# Mutating a minibinder against a DUF4440 domain-containing protein from Bacillales

Target, the DUF4440 domain-containing protein: MNFERTHDAFIKDWQEAMHSGDTTKLENMTDDYTVVFYDENVLEPATFTKAEAIAGMRSSAADLKGMKKRFDDRVISMKTETRAVVFYRMHIIHEGRSLAELFTIEHWTEEEGQWLLAAEIQQRVR

Starting minibinder: MKAIIDFLQSLNSEELKEVAKDFRKVFYKYADYFPQNGSLKYFNIDMVKAQFGDDGIDSEEYQEKLEEIEKMSTYEVIEGIVEIMDEMAENQ

Structure prediction before any mutation:
């Protein structure tokens, strides 16, 4: 299975979710998945479990419906048959203006023929 | 411990060196875009905290390291994160 094609689909599925408000196609995560958000002016980063992250994705897609995510400068840093690390810049765009920019580090693992998101860091920029 | 740090620790030496190299390259390119006091410093601190462990975070050494990070430029923070990844790779 081609990981780059899987990740291209993940990016496309985000755009569809931002339009529809439905994040179901994005929710392919490992059971122990977590995401950590590092933000400006926050003493402790926020950590979310899989269930919390899915709830947050659903809420975010609904609240930001009609906005766009732009994924810039993607680097697939390492990829084996079963593991991958991806870096990219992500912008939240509304009416042609960037409202937020985050640098993302993703860890993916392949389990039983399916690539799953296993861990994520979001690094807020201005 | 944060999941991404657990993930980094699960990589073999060769894999982790590749990630560290790409982290430096990506983050150096955009270092001037990060706030002077913000997300990268907090990530660096979390990685340092993992090195010290639960018992070590009360030490003067840990507190001195936090004070050092507070004074670092974004470029120095990026190098600090890379250095920790390199140390993880050496301890495989």
């Amino acid at each position: 299975m081609n990981f780059e094609r899987t990740h291209d689909a993940f990016i496309k599925d985000w755009q569809e979710a931002m339009h529809s408000g439905d994040t179901t196609k994005l929710e392919n995560m490992t059971d122990d998945y977590t995401v950590v958000f590092y933000d400006e002016n926050v003493l402790e980063p926020a950590t979310f479990t899989k269930a919390e992250a899915i709830a947050g994705m659903r809420s975010s897609a609904a609240d930001l419906k009609g906005m766009k995510k732009r994924f810039d400068d993607r680097v697939i840093s390492m990829k084996t048959e079963t593991r991958a690390v991806v870096f990219y810049r992500m912008h939240i765009i509304h009416e042609g203006r960037s409202l937020a920019e985050l640098f993302t580090i993703e860890h993916w693992t392949e389990e039983e023929g399916q690539w799953l998101l296993a861990a994520e860091i979001q690094q807020r920029v201005r | 411990m944060k999941a991404i740090i657990d993930f980094l620790q699960s990589l073999n030496s060769e894999e982790l060196k590749e990630v560290a190299k790409d982290f430096r390259k990506v983050f150096y390119k955009y270092a001037d875009y990060f706030p002077q006091n913000g997300s990268l410093k907090y990530f660096n601190i979390d990685m340092v905290k993992a090195q010290f462990g639960d018992d070590g975070i009360d030490s003067e050494e840990y507190q001195e390291k936090l004070e050092e990070i507070e004074k670092m430029s974004t470029y120095e923070v990026i190098e600090g994160i890379v250095e920790i990844m390199d140390e993880m790779a050496e301890n495989q």

All structures and effects described here are computed predictions for the binding interface, not measurements.

## F7A/L11F

The starting design is the first parent. Its F7, in helix 1, packs against target V85 and H107, while L11, in the following loop, only grazes target M78 and R83. This candidate shrinks the first side chain and enlarges the second.

Predicted binding is reduced. The candidate cannot be placed reliably on the target, and this comparison alone cannot tell the two mutations apart.

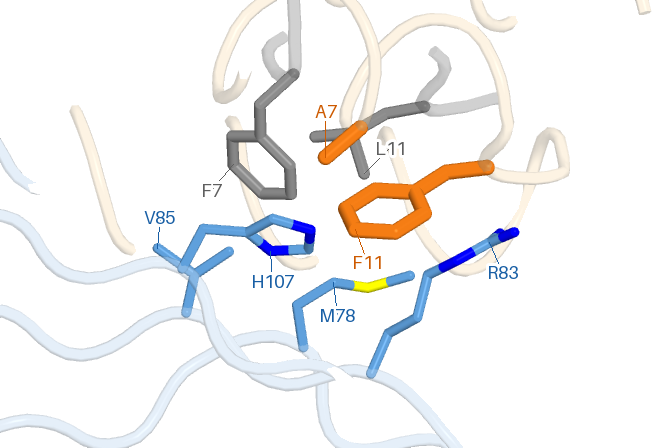
F7A/L11F near target M78, R83, V85 and H107, with old side chains in gray, new ones in orange and target residues in blue. These views use one predicted model apiece and draw its polar contacts as dashes; the text follows the consensus of the predictions, so the two can differ.

## L11Q

Here binder L11, lightly touching target M78 and R83, becomes a polar glutamine.

Predicted affinity is much lower, and the binding mode is uncertain. Such light contacts hardly explain so large an effect. Leucine may help hold the binder's own helices in place.

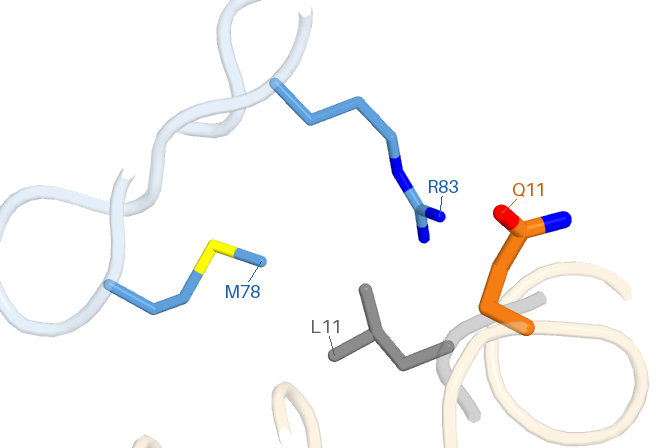
L11Q laid onto the parent's pose, beside target M78 and R83.

## F7N

A small amide replaces the binder ring that lies against target V85 and H107.

The mutation is expected to reduce affinity sharply. No dependable pose emerges, but one plausible cost is putting a group that needs hydrogen bonds next to a nonpolar valine.

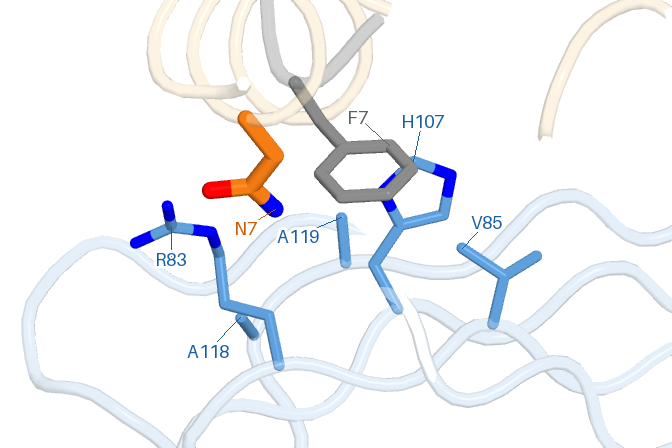
F7N with target R83, V85, H107, A118 and A119.

## F7Y

This candidate keeps the ring of binder F7, which contacts target V85 and H107, and adds a hydroxyl.

Predicted binding is greatly reduced, with no trustworthy placement. Aromatic character is evidently not enough, and the hydroxyl may lack room or a partner.

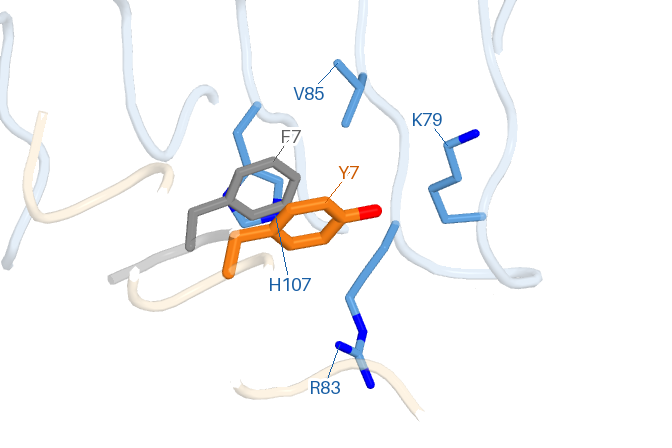
F7Y with target K79, R83, V85 and H107.

## F7T

Threonine, short and branched, takes over from binder F7 at target V85 and H107.

Predicted affinity is lower. The pose is unresolved, so any reason is tentative: threonine brings a polar group, and its branching suits helices poorly.

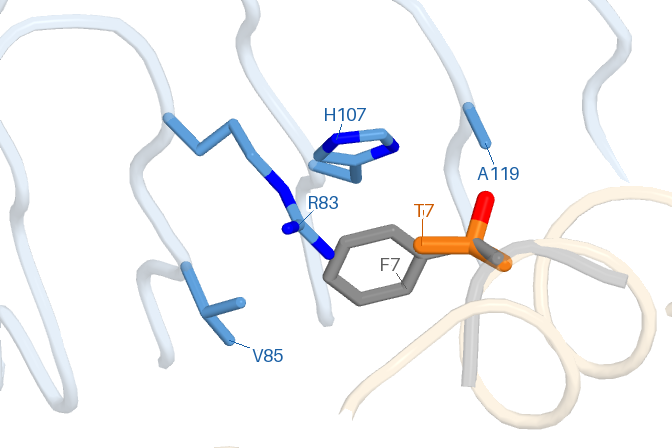
F7T superimposed on the parent's pose, near target R83, V85, H107 and A119.

## F7S/F43Q

Two binder phenylalanines turn polar: F7, which touches target V85 and H107, and F43 in helix 3, which packs on target Y38 and I121.

The pair is predicted to destabilize the complex severely, and the docking becomes unreliable. Weakening two nonpolar patches is a likely cause, though neither mutation can be singled out.

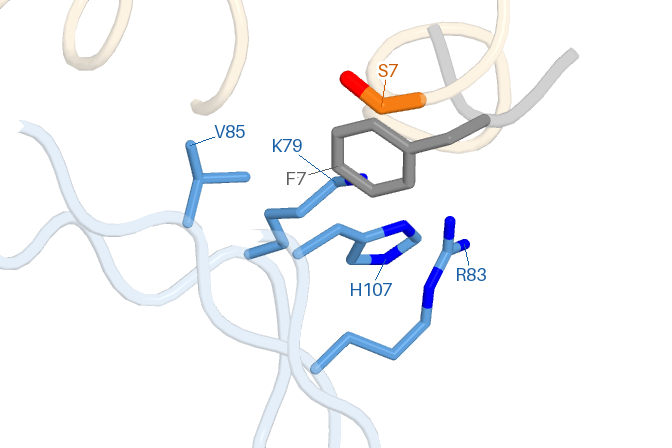
The F7S site of F7S/F43Q, with target K79, R83, V85 and H107.

## F23R

Binder F23 rests on target F87 and I105 from helix 2. The candidate puts arginine there.

Predicted affinity falls steeply, and no convincing pose is found. Both target side chains are hydrophobic, so burying a charge against them is probably costly.

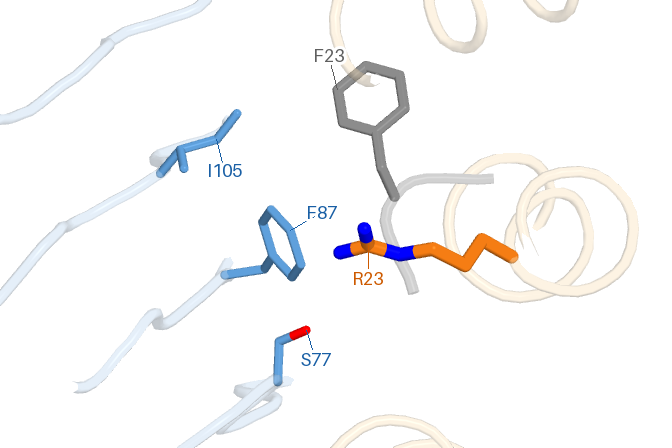
F23R overlaid on the parent's pose, with target S77, F87 and I105.

## F7H

Histidine offers a smaller, more polar ring where binder F7 meets target V85 and H107.

This is expected to reduce affinity, and the binder's position is left in doubt. As with asparagine, tyrosine and threonine, polarity may be the trouble.

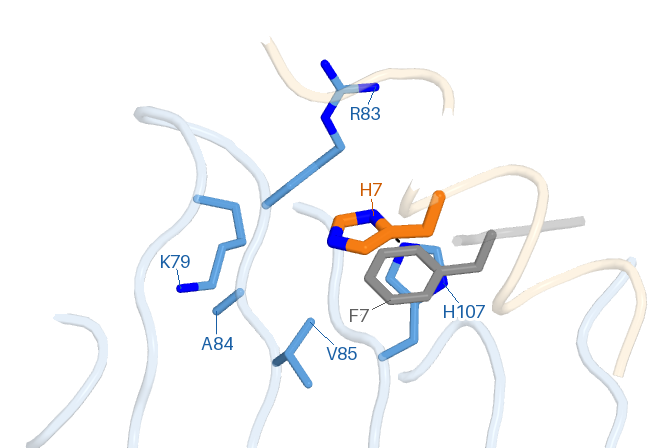
F7H among target K79, R83, A84, V85 and H107.

## D22K

In helix 2, binder D22 hydrogen-bonds to target S77 and packs against both S77 and F87. Lysine reverses its charge and lengthens it.

Predicted binding is strongly reduced, without a reliable complex to inspect. Lysine cannot accept a hydrogen bond through its side chain and may be too long for this spot.

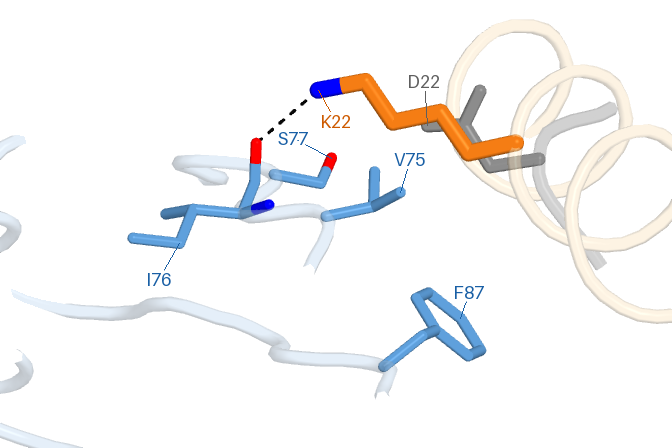
D22K with target V75, I76, S77 and F87.

## E15W

Binder E15, also in helix 2, lies on target M78 and forms a salt bridge with target R83. It becomes tryptophan.

Predicted affinity is lower. W15 packs on target M78 and T80, but the salt bridge is gone, as is a hydrogen bond from binder Y42 to the backbone of target V42. The added packing apparently cannot make up for those losses.

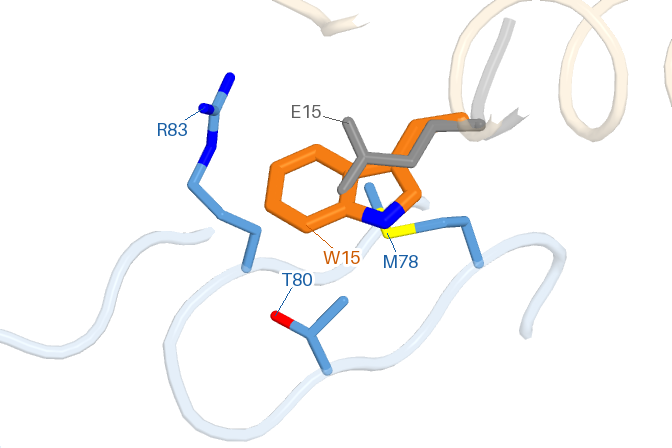
E15W beside target M78, T80 and R83.

## F7A

The parent is still the starting design. This time binder F7, against target V85 and H107, is cut back to alanine with no other mutation.

The change is expected to enhance affinity, and this candidate becomes the parent. The binder shifts, bringing A7 against target M78 and R83. Binder I4 trades target I121 for H107, and binder L8 and L11 now pack on target M78. Binder S10 loses a hydrogen bond to target R83, and binder E15 leaves M78.

A small, nonpolar, helix-friendly residue probably lets helix 1 settle differently without burying a polar group. The comparison also implicates L11F in the predicted loss for F7A/L11F, at least alongside alanine.

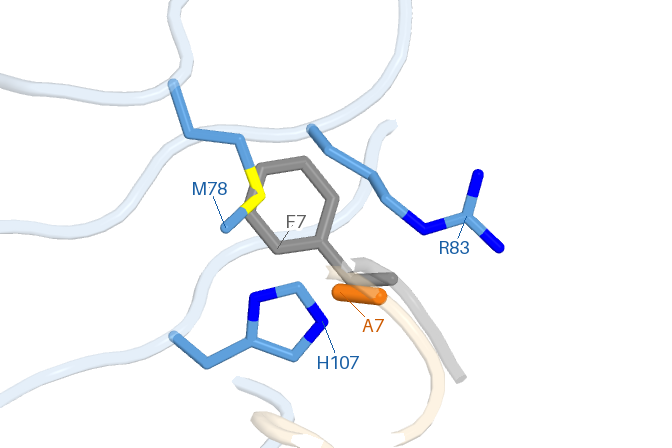
F7A with the old binder laid onto the new pose, showing target M78, R83 and H107.

## K29H

On the F7A parent, histidine replaces binder K29, which forms a salt bridge from helix 2 to target D73.

K29H is predicted to destabilize the complex greatly, leaving no well-defined pose. Histidine is shorter and mostly neutral, so it is probably a poor partner for the aspartate.

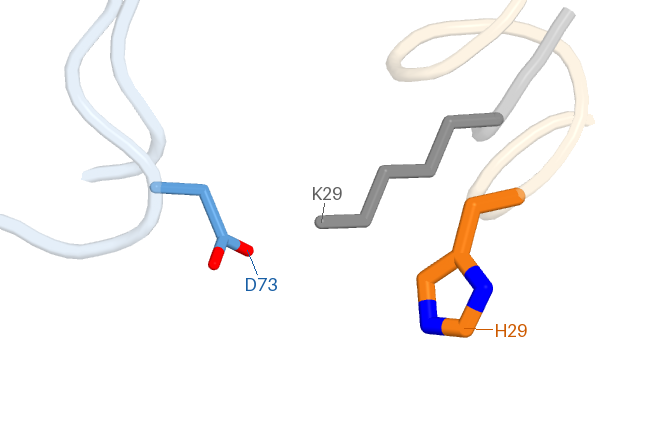
K29H next to target D73.

## L11V/E15R

In the current parent, binder L11 packs on target M78 and binder E15 just brushes target T80. The candidate shortens the first and reverses the charge of the second.

Predicted affinity is far lower, and the placement is doubtful. Valine may not reach target M78, and arginine may be repelled by target R83, but the effects cannot be separated.

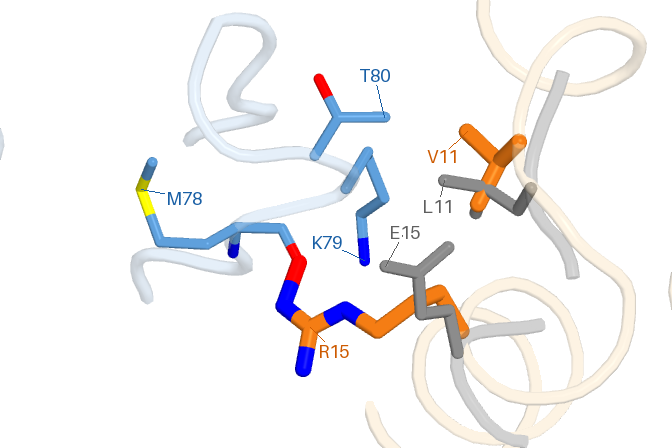
L11V/E15R with target M78, K79 and T80.

## F27Y

Binder F27, in helix 2, packs on target F87, F103 and I105 in this parent. Tyrosine adds a hydroxyl to its ring.

Predicted binding is improved, so F27Y joins F7A in the parent. Y27 stays on target F87 and F103, gives up I105, and both packs against and hydrogen-bonds to Q123. The pose shifts again: binder I4 moves from target H107 to A119 and I121, binder M1 leaves target Y38 and I121, and the binder S10 backbone bonds to target R83.

The same swap is predicted to be very costly at position 7. The likely difference is that the hydroxyl here finds a partner while the ring stays packed.

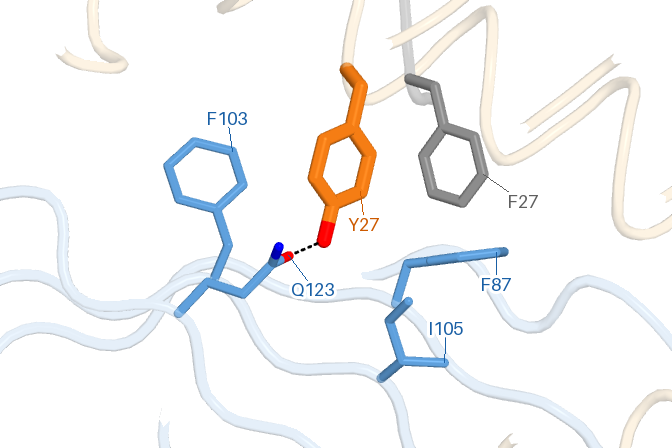
F27Y with target F87, F103, I105 and Q123.

## A3L/E18L

Binder A3, near the N-terminus, skims target T34, A118 and A119, and binder E18 in helix 2 makes only faint contact with target S77. Both become leucine.

Predicted affinity is higher, and both mutations are carried forward. L3 only grazes target T34, V36, T47 and A119, while L18 hydrogen-bonds to target S77 through its backbone. Binder M1 gains packing on target T34, and binder K2 packs on target D32 and forms a backbone-to-backbone hydrogen bond with it. The binder loses the S10 backbone bond to target R83 and the V26 contact with target V75.

Neither leucine side chain packs substantially on the target, so the benefit may be indirect, perhaps through a better-seated N-terminus. Neither mutation can take the credit alone.

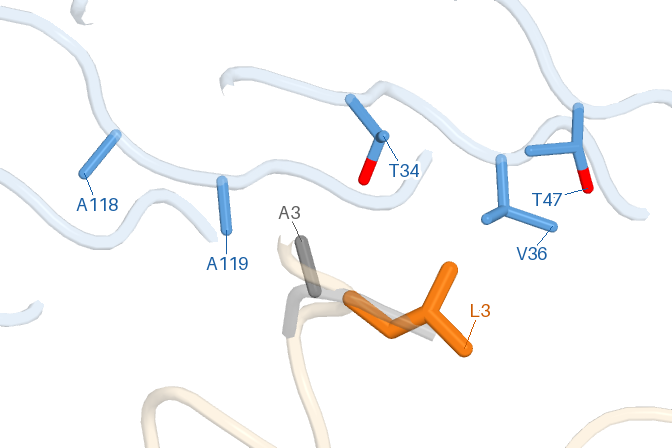
The A3L site of A3L/E18L, with target T34, V36, T47, A118 and A119.

## P35S

Binder P35, in the loop between helices 2 and 3, packs on target E40. Serine makes this position polar and more flexible.

The mutation is expected to reduce affinity, so the parent stays. S35 hydrogen-bonds to target E40, the backbones of binder D32 and Y33 bond to target R126, and Y33 packs on target V125. However, binder M1 and K2 lose their newly gained contacts with target T34 and D32. Those losses, or a looser loop, may outweigh the local gains.

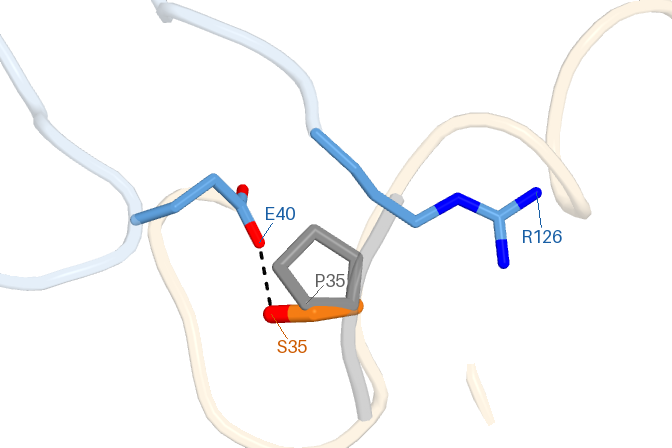
P35S with target E40 and R126.

## The A3L/F7A/E18L/F27Y design

This is the best design overall, with a confidently modelled interface and much higher predicted affinity than the start.

Final sequence: MKLIIDALQSLNSEELKLVAKDFRKVYYKYADYFPQNGSLKYFNIDMVKAQFGDDGIDSEEYQEKLEEIEKMSTYEVIEGIVEIMDEMAENQ

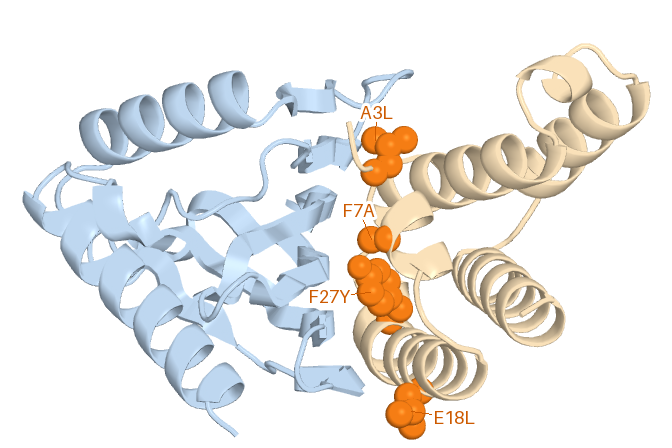
The whole final complex, with the target in pale blue, the binder in pale orange and the side chains that differ from the start as orange spheres.

## What the predictions favor for this target

The predictions favor hydrophobic side chains across the target's strands. Binder I4 covers target I105, H107, A119 and I121, while binder V19 and F23 together cover target M78, V85, F87 and I105. Binder F34 lies on target F103 and V125, and binder Y42 and F43 flank target Y38. Of these positions, only 23 is mutated alone, and arginine there is strongly disfavored.

Polar groups are favored where they have partners: binder E15 with target R83, D22 with target S77, and Y27 with target Q123. Binder Y30 also bonds to target D73 and R89, and binder D46 to target Y38, though neither position is varied. Lysine is preferred over histidine at binder position 29, even though its salt bridge is absent from the final model.

Elsewhere in the binder, the predictions favor alanine at 7, leucine at 11, proline at 35, and leucines at 3 and 18 as a pair. They argue against polar residues at 7, glutamine at 11, and giving up the acids at 15 and 22. Because small mutations can reseat the whole binder, a new local contact is worth judging against whatever is lost elsewhere.